What to learn from a two-helix minibinder against TusB/DsrH

A single glutamate stands out at this site: a negative charge on a helix, close to a tyrosine and a patch of leucines. The target is the sulfur relay protein TusB/DsrH from Acinetobacter, possibly just one domain of it. The binder is a minibinder of 84 residues that lays two helices against the site. Every verdict on binding below comes from a computer prediction, as do the structures; nothing here is measured.

The target sequence: MENQIYLIQSDYLKTQIHLSSLSQIADKTDPIILMGEAALHYNSSSLHIFENVYVLQADKLLVNMEMLPSNLKFIDYQQFAKIILQSKHCIRLN

The starting binder: MSEEAVEKIEYLLRLFSRILSRHLRRARREVKEKAGDKEAVKEVIERFKKEVKSLQQLFAESFEGVLKEEEEEEEEEEEEEEEQ

Modelled complex:
Amino acid sequence: MENQIYLIQSDYLKTQIHLSSLSQIADKTDPIILMGEAALHYNSSSLHIFENVYVLQADKLLVNMEMLPSNLKFIDYQQFAKIILQSKHCIRLN
Amino acid sequence: MSEEAVEKIEYLLRLFSRILSRHLRRARREVKEKAGDKEAVKEVIERFKKEVKSLQQLFAESFEGVLKEEEEEEEEEEEEEEEQ
């Protein structure tokens, strides 16, 4: 069964709305990728249910490593491409 | 300061400014929309104040992280030179 991949590329304010909606529609196993300023929501309670939350290494400076959730992993662009190519269904929320 | 650290700080400053501008525009719009209701305007202002304070804290942590990482790299380089 193929997972649905969610790319969150929205601005800081809009990202909160997207994450609330996402917790209602996404499966716990669906990869969630926070890109750009959306990564500032890395510690959102809406993300706690997901098994795989990803932030790009380029956005690592936006994450407080002392507050890092256990379900969050950093990925480089090669790993990002691999995740996207392994799934044929990617939904971009911007 | 390394060029890499300076670039990270410049990025954080631009990002902070961009997000802050969005908060300001939202607050301005809401105040105009609710101008006839003094209590609603007060709520908009209180929300804005809390949002800006939270944003400032997030970016303060990010700035400190960049500076701390730079200091650790300098200490490592000095230790290597002293061992030679």

The glutamate is the target's E37. In the starting model, the binder's R18 and R22 both form salt bridges with it. Elsewhere on helix 1, K8, Y11 and L12 rest on the target's L61, L15 reaches E37 and L62, and I19 and H23 lie against Y12. From helix 2, L55 and L58 meet Y12, F59 meets L40, and E61 and S62 hydrogen-bond near the start of the loop that follows L62. The starting binder is the first reference.

On helix 1, R22 touches the target's D11 and pairs with E37. Is the interaction with the target likely to be reinforced by R22A?

Yes, it is predicted to be reinforced, by a clear margin. A22 only grazes the target's L13, so both acidic contacts of the old side chain are gone. R18 still pairs with E37, so a second arginine there may be dispensable. The reference now carries A22.

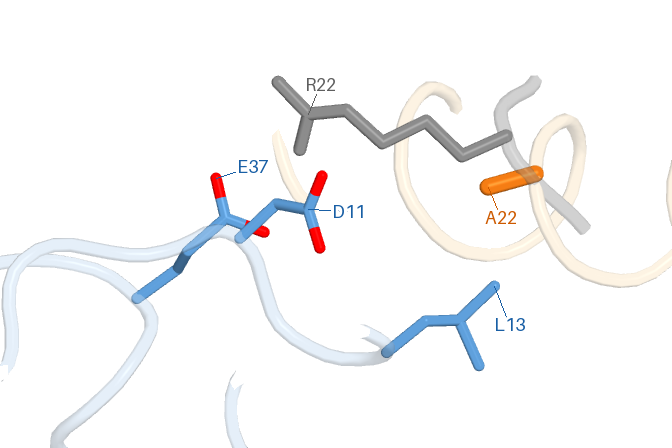
Close-up of R22A, with the old side chain in gray, the new one in orange and the target's D11, L13 and E37 in blue. Here and below, any dashes link polar atoms that lie close in one sampled model; a bond that most other predictions lack is treated as absent in the text.

The next trial joins two helix 2 mutations, E51D and L58N. E51 has no steady contact with the target, while L58 lies against the target's Y12. Would the pair likely compromise the hold of the binder on the target?

Yes, severely, according to the prediction. The model no longer places the complex reliably, so no new contacts can be read. Putting a polar asparagine where a leucine met a tyrosine is a plausible cause, but the two mutations are not tested apart. Neither is kept.

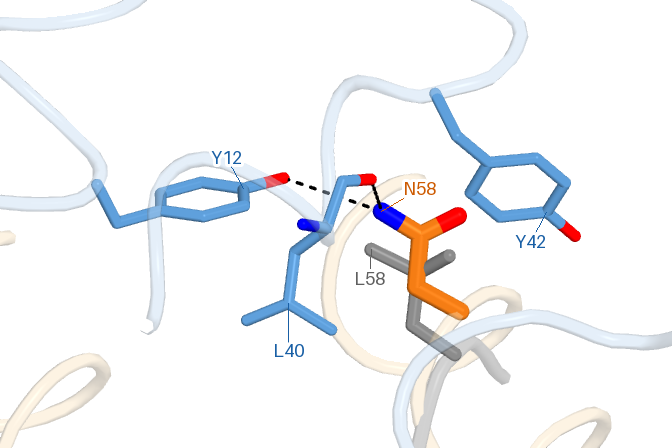
Close-up of L58N, with the target's Y12, L40 and Y42.

I19, on helix 1, packs against the target's Y12. If I19N were the only difference from the reference, would predicted binding remain the same?

No, it would decrease, and by a lot. Again the model offers no trustworthy placement, so the contacts cannot explain the drop. Asparagine is polar where isoleucine is greasy, which probably suits the face of Y12 poorly. I19 stays.

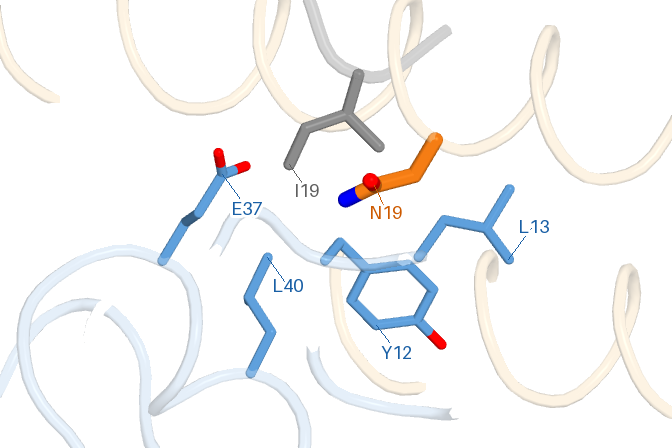
Close-up of I19N, with the target's Y12, L13, E37 and L40.

Two neighbors on helix 2 now change together. E61 lightly touches the target's Y42 and N64, and the side chain of S62 hydrogen-bonds to the backbone of the target's L61. My supervisor asked me to check this, so I would be grateful for your help: is the version with E61N and S62L a better binder than the reference?

Yes, it is the predicted better binder, by a clear margin. N61 keeps only a light touch on N64, while the binder's new L62 packs on the target's own L62. The binder's L15 shifts from the target's L62 to L40, and L58 reaches L40 too. More greasy contact may outweigh the lost hydrogen bond, though this trial cannot divide the credit. Both mutations join the reference.

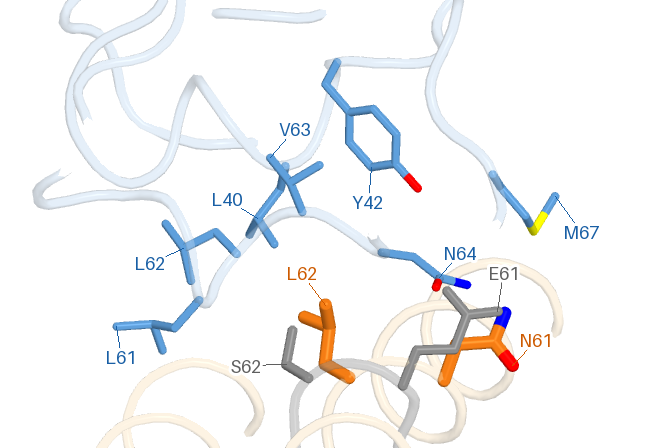
Close-up of E61N and S62L, with the target's L40, Y42, L61, L62, V63, N64 and M67.

Y11, on helix 1, packs on the target's L61. Would ordering Y11M give me a better binder than I have now?

No, a worse binder is predicted. M11 still packs on L61, so the listed contacts do not explain the loss. Methionine lacks the aromatic ring, which may matter here. Y11 remains in the reference.

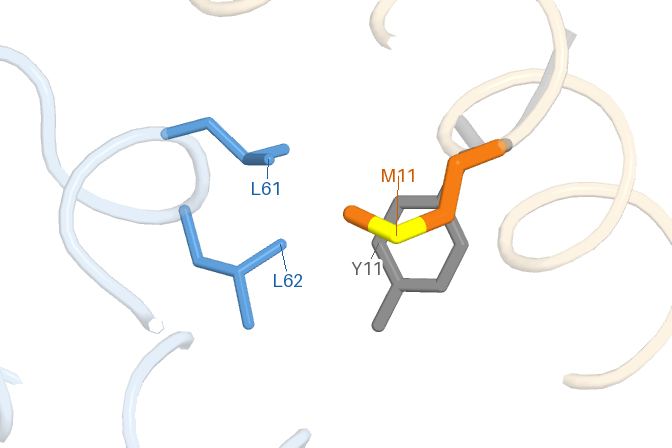
Close-up of Y11M, with the target's L61 and L62.

Next come R26I on helix 1 and L55M on helix 2. R26 packs on the target's L13, and L55 on Y12. Could this pair cost the binder some of its grip on the target?

Yes, the grip is predicted to loosen greatly. I26 only brushes L13, and M55 has no steady contact at all. Losing both footholds fits the result, but nothing here shows which loss counts for more. The reference keeps R26 and L55.

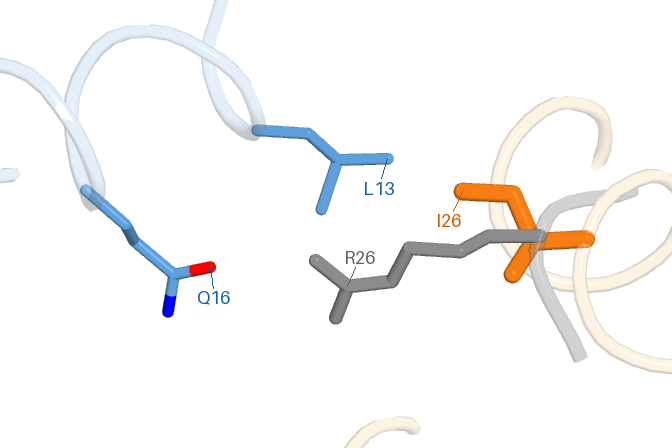
Close-up of R26I, with the target's L13 and Q16.

L55 meets the target's Y12 from helix 2. Is the interaction with the target likely to be reinforced by L55Y?

No, it is predicted to be strongly undermined. Y55 still packs on Y12, but the binder's L15 loses its contact with the target's L40. The bulkier ring may be too large for this spot. L55 is retained.

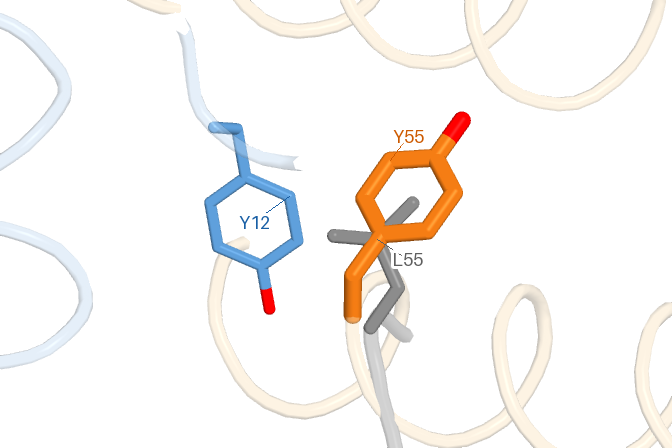
Close-up of L55Y, with the target's Y12.

The same L55, with the same contact to Y12, can also be made small and polar. Would L55S likely compromise the hold of the binder on the target?

Yes, a weaker hold is predicted, though the fall is less steep than with tyrosine. S55 hardly reaches Y12. Serine is probably too short and too polar to replace the leucine's greasy surface. The reference is unchanged.

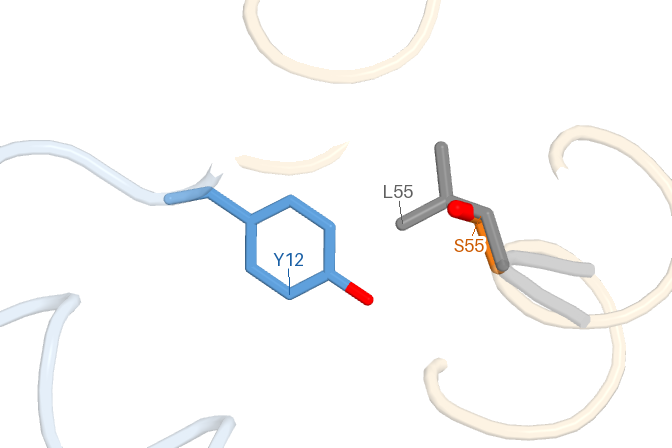
Close-up of L55S, with the target's Y12.

Back on helix 1, Y11 still rests on the target's L61. If Y11W were the only difference from the reference, would predicted binding remain the same?

No, it would decrease sharply. W11 packs on both L61 and L62, so it gains a neighbor, yet the binder's L15 lets go of the target's L40. Tryptophan keeps an aromatic ring but is larger, and that extra bulk may disturb the fit. Y11 stays.

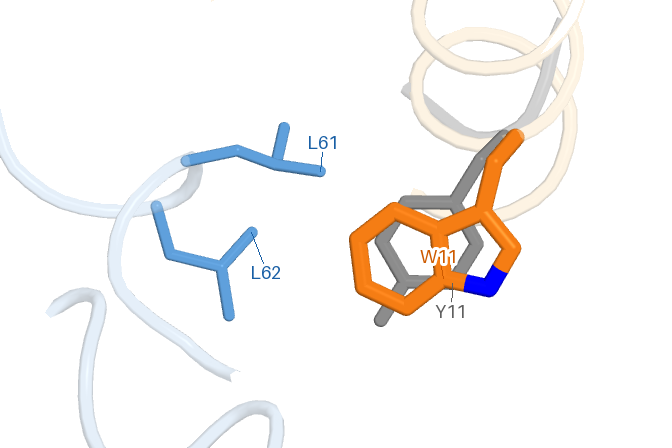
Close-up of Y11W, with the target's L61 and L62.

R18, on helix 1, forms a salt bridge with the target's E37. My supervisor has another version to check: is the R18Y binder better than the reference?

No, it is predicted to be a much poorer binder. Y18 packs against E37, but tyrosine has no positive charge to offer that acid, which is the likely reason. L15 also loses its contact with the target's L40. R18 is kept.

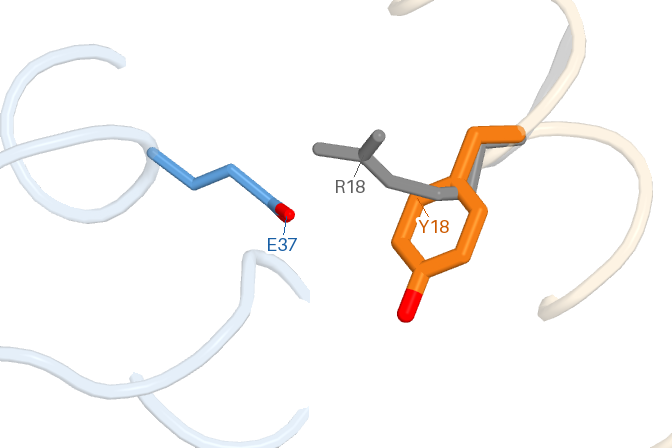
Close-up of R18Y, with the target's E37.

Two helix 1 mutations arrive together: I19V and H23Q. I19 packs on the target's Y12, and H23 on Y12 and L13. Would ordering this double mutant give me a better binder than I have now?

No, the prediction is a worse binder. V19 packs on Y12 and E37, but Q23 only skims Y12 and L13, and the binder's L58 drops its contact with Y12. The weaker packing around Y12 may be to blame; the share of each mutation is unknown. Neither is carried forward.

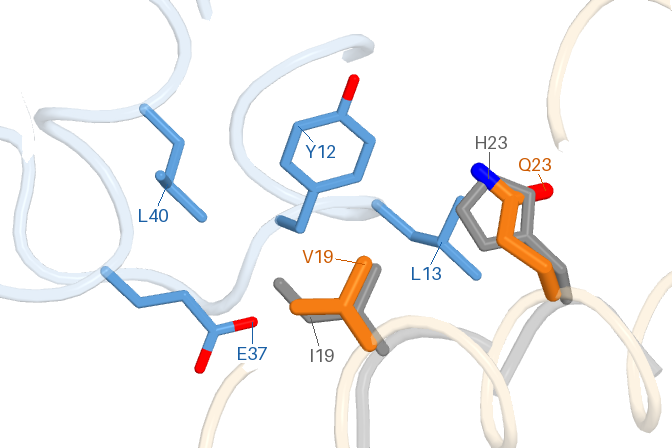
Close-up of I19V and H23Q, with the target's Y12, L13, E37 and L40.

The binder's L62, on helix 2, packs on the target's L62. Could L62Q cost the binder some of its grip on the target?

Yes, the grip is predicted to loosen greatly. The side chain of Q62 hydrogen-bonds to the backbone of the target's L61, L62, V63 and N64, and packs on V63 and N64. Even so, that polar network seems not to make up for the lost leucine-to-leucine contact. The binder keeps its L62.

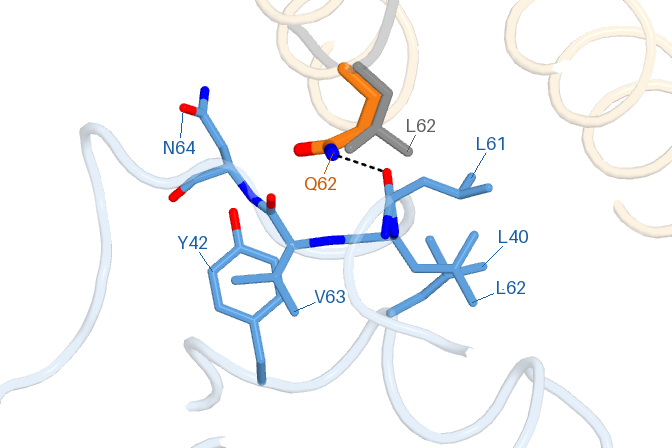
Close-up of L62Q, with the target's L40, Y42, L61, L62, V63 and N64.

L12, on helix 1, packs on the target's L61. Is the interaction with the target likely to be reinforced by L12E?

No, it is predicted to be badly undermined. E12 scarcely meets L61, although the binder's L15 picks up the target's L62. A charged side chain is a poor partner for leucines, which probably explains the fall. L12 remains.

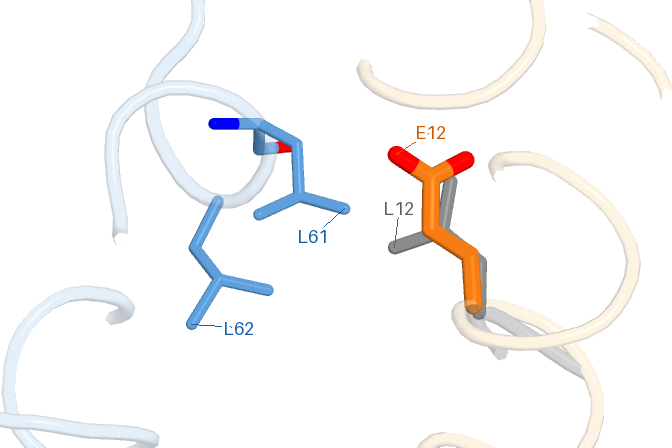
Close-up of L12E, with the target's L61 and L62.

G65, on helix 2, has no steady contact with the target. Would G65Q likely compromise the hold of the binder on the target?

Unlikely; the hold is predicted to tighten by a clear margin. The side chain of Q65 hydrogen-bonds to the backbone of the target's V63 and M65 and packs on M65, while the binder's L15 gains the target's L62. Glycine has no side chain to offer, so these contacts are probably the benefit. Q65 enters the reference.

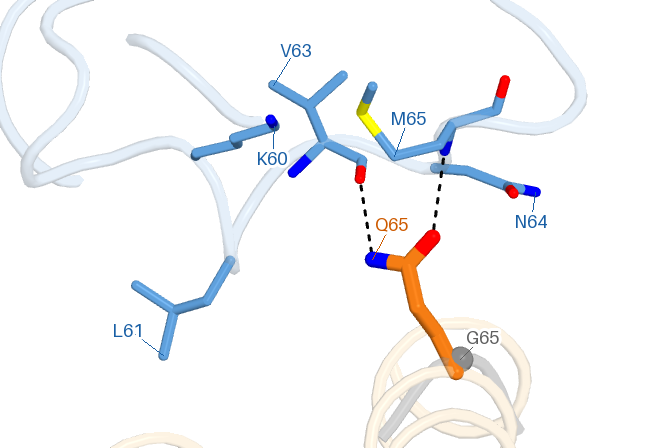
Close-up of G65Q, with the target's K60, L61, V63, N64 and M65.

I19 still packs on the target's Y12. If I19M were the only difference from the reference, would predicted binding remain the same?

No, it would decrease by a wide margin. The model gives no dependable placement, so the contacts offer no explanation. Methionine is also greasy, so polarity is not the issue; its longer, unbranched shape may be. I19 holds its place.

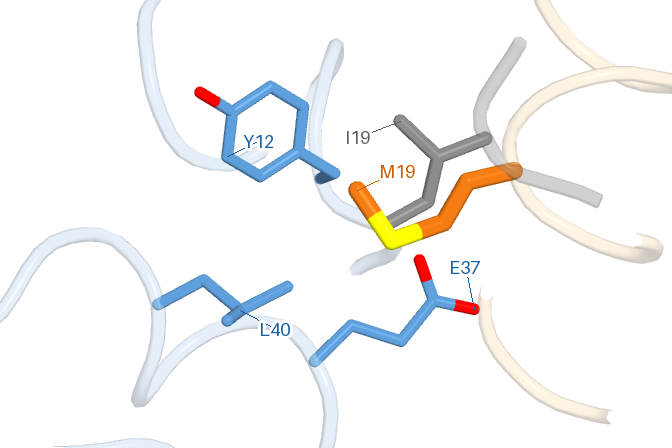
Close-up of I19M, with the target's Y12, E37 and L40.

L12F and L15M, both on helix 1, come as a pair. L12 now just grazes the target's L61 and L62, and L15 packs on E37 and L62. Is this double mutant, my supervisor asks, a better binder than the reference?

No, a much poorer one is predicted. F12 packs on L61 and L62, M15 reaches E37, L40 and L62, and I19 gains E37. Against that, K8 loses L61 and the binder's L62 loses the target's V63. Added contacts do not explain a fall this large, and the pair is not separated. Both leucines stay.

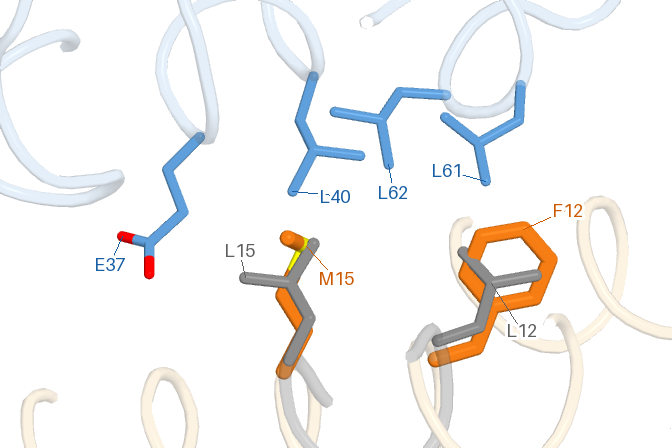
Close-up of L12F and L15M, with the target's E37, L40, L61 and L62.

The overall best is therefore the reference carrying R22A, E61N, S62L and G65Q, predicted to bind far better than the starting design.

The best binder: MSEEAVEKIEYLLRLFSRILSAHLRRARREVKEKAGDKEAVKEVIERFKKEVKSLQQLFANLFEQVLKEEEEEEEEEEEEEEEQ

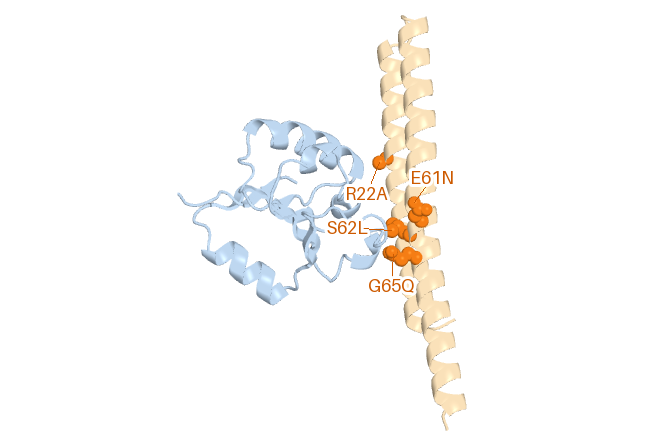
The whole final complex, with the target in pale blue, the binder in pale orange and the side chains that differ from the start as orange spheres.

What does this target want from a binder? The predictions favor one positive charge facing E37: R18 should stay an arginine, while R22 can shrink to alanine. They favor greasy side chains of the right shape around Y12, with isoleucine at 19 and leucine at 55, where tyrosine, serine and, in a pair, methionine all fare worse. Leucine at 58 also looks favored, though its only replacement came with another mutation.

Against the target's L61 and L62, they favor tyrosine at 11, leucine at 12 and leucine at 62. Leucine at 15 is probably worth keeping, but it was changed only alongside L12. At the loop, glutamine at 65 suits the exposed backbone of V63 and M65. The value of asparagine at 61 remains open, as do the separate roles of H23 and R26.

Avoid charge or polarity in the leucine patch, even when it brings new hydrogen bonds, and avoid extra bulk at 11 and 55. Above all, do not judge a mutation by its contact count: several side chains here keep or gain contacts and are still predicted to bind worse.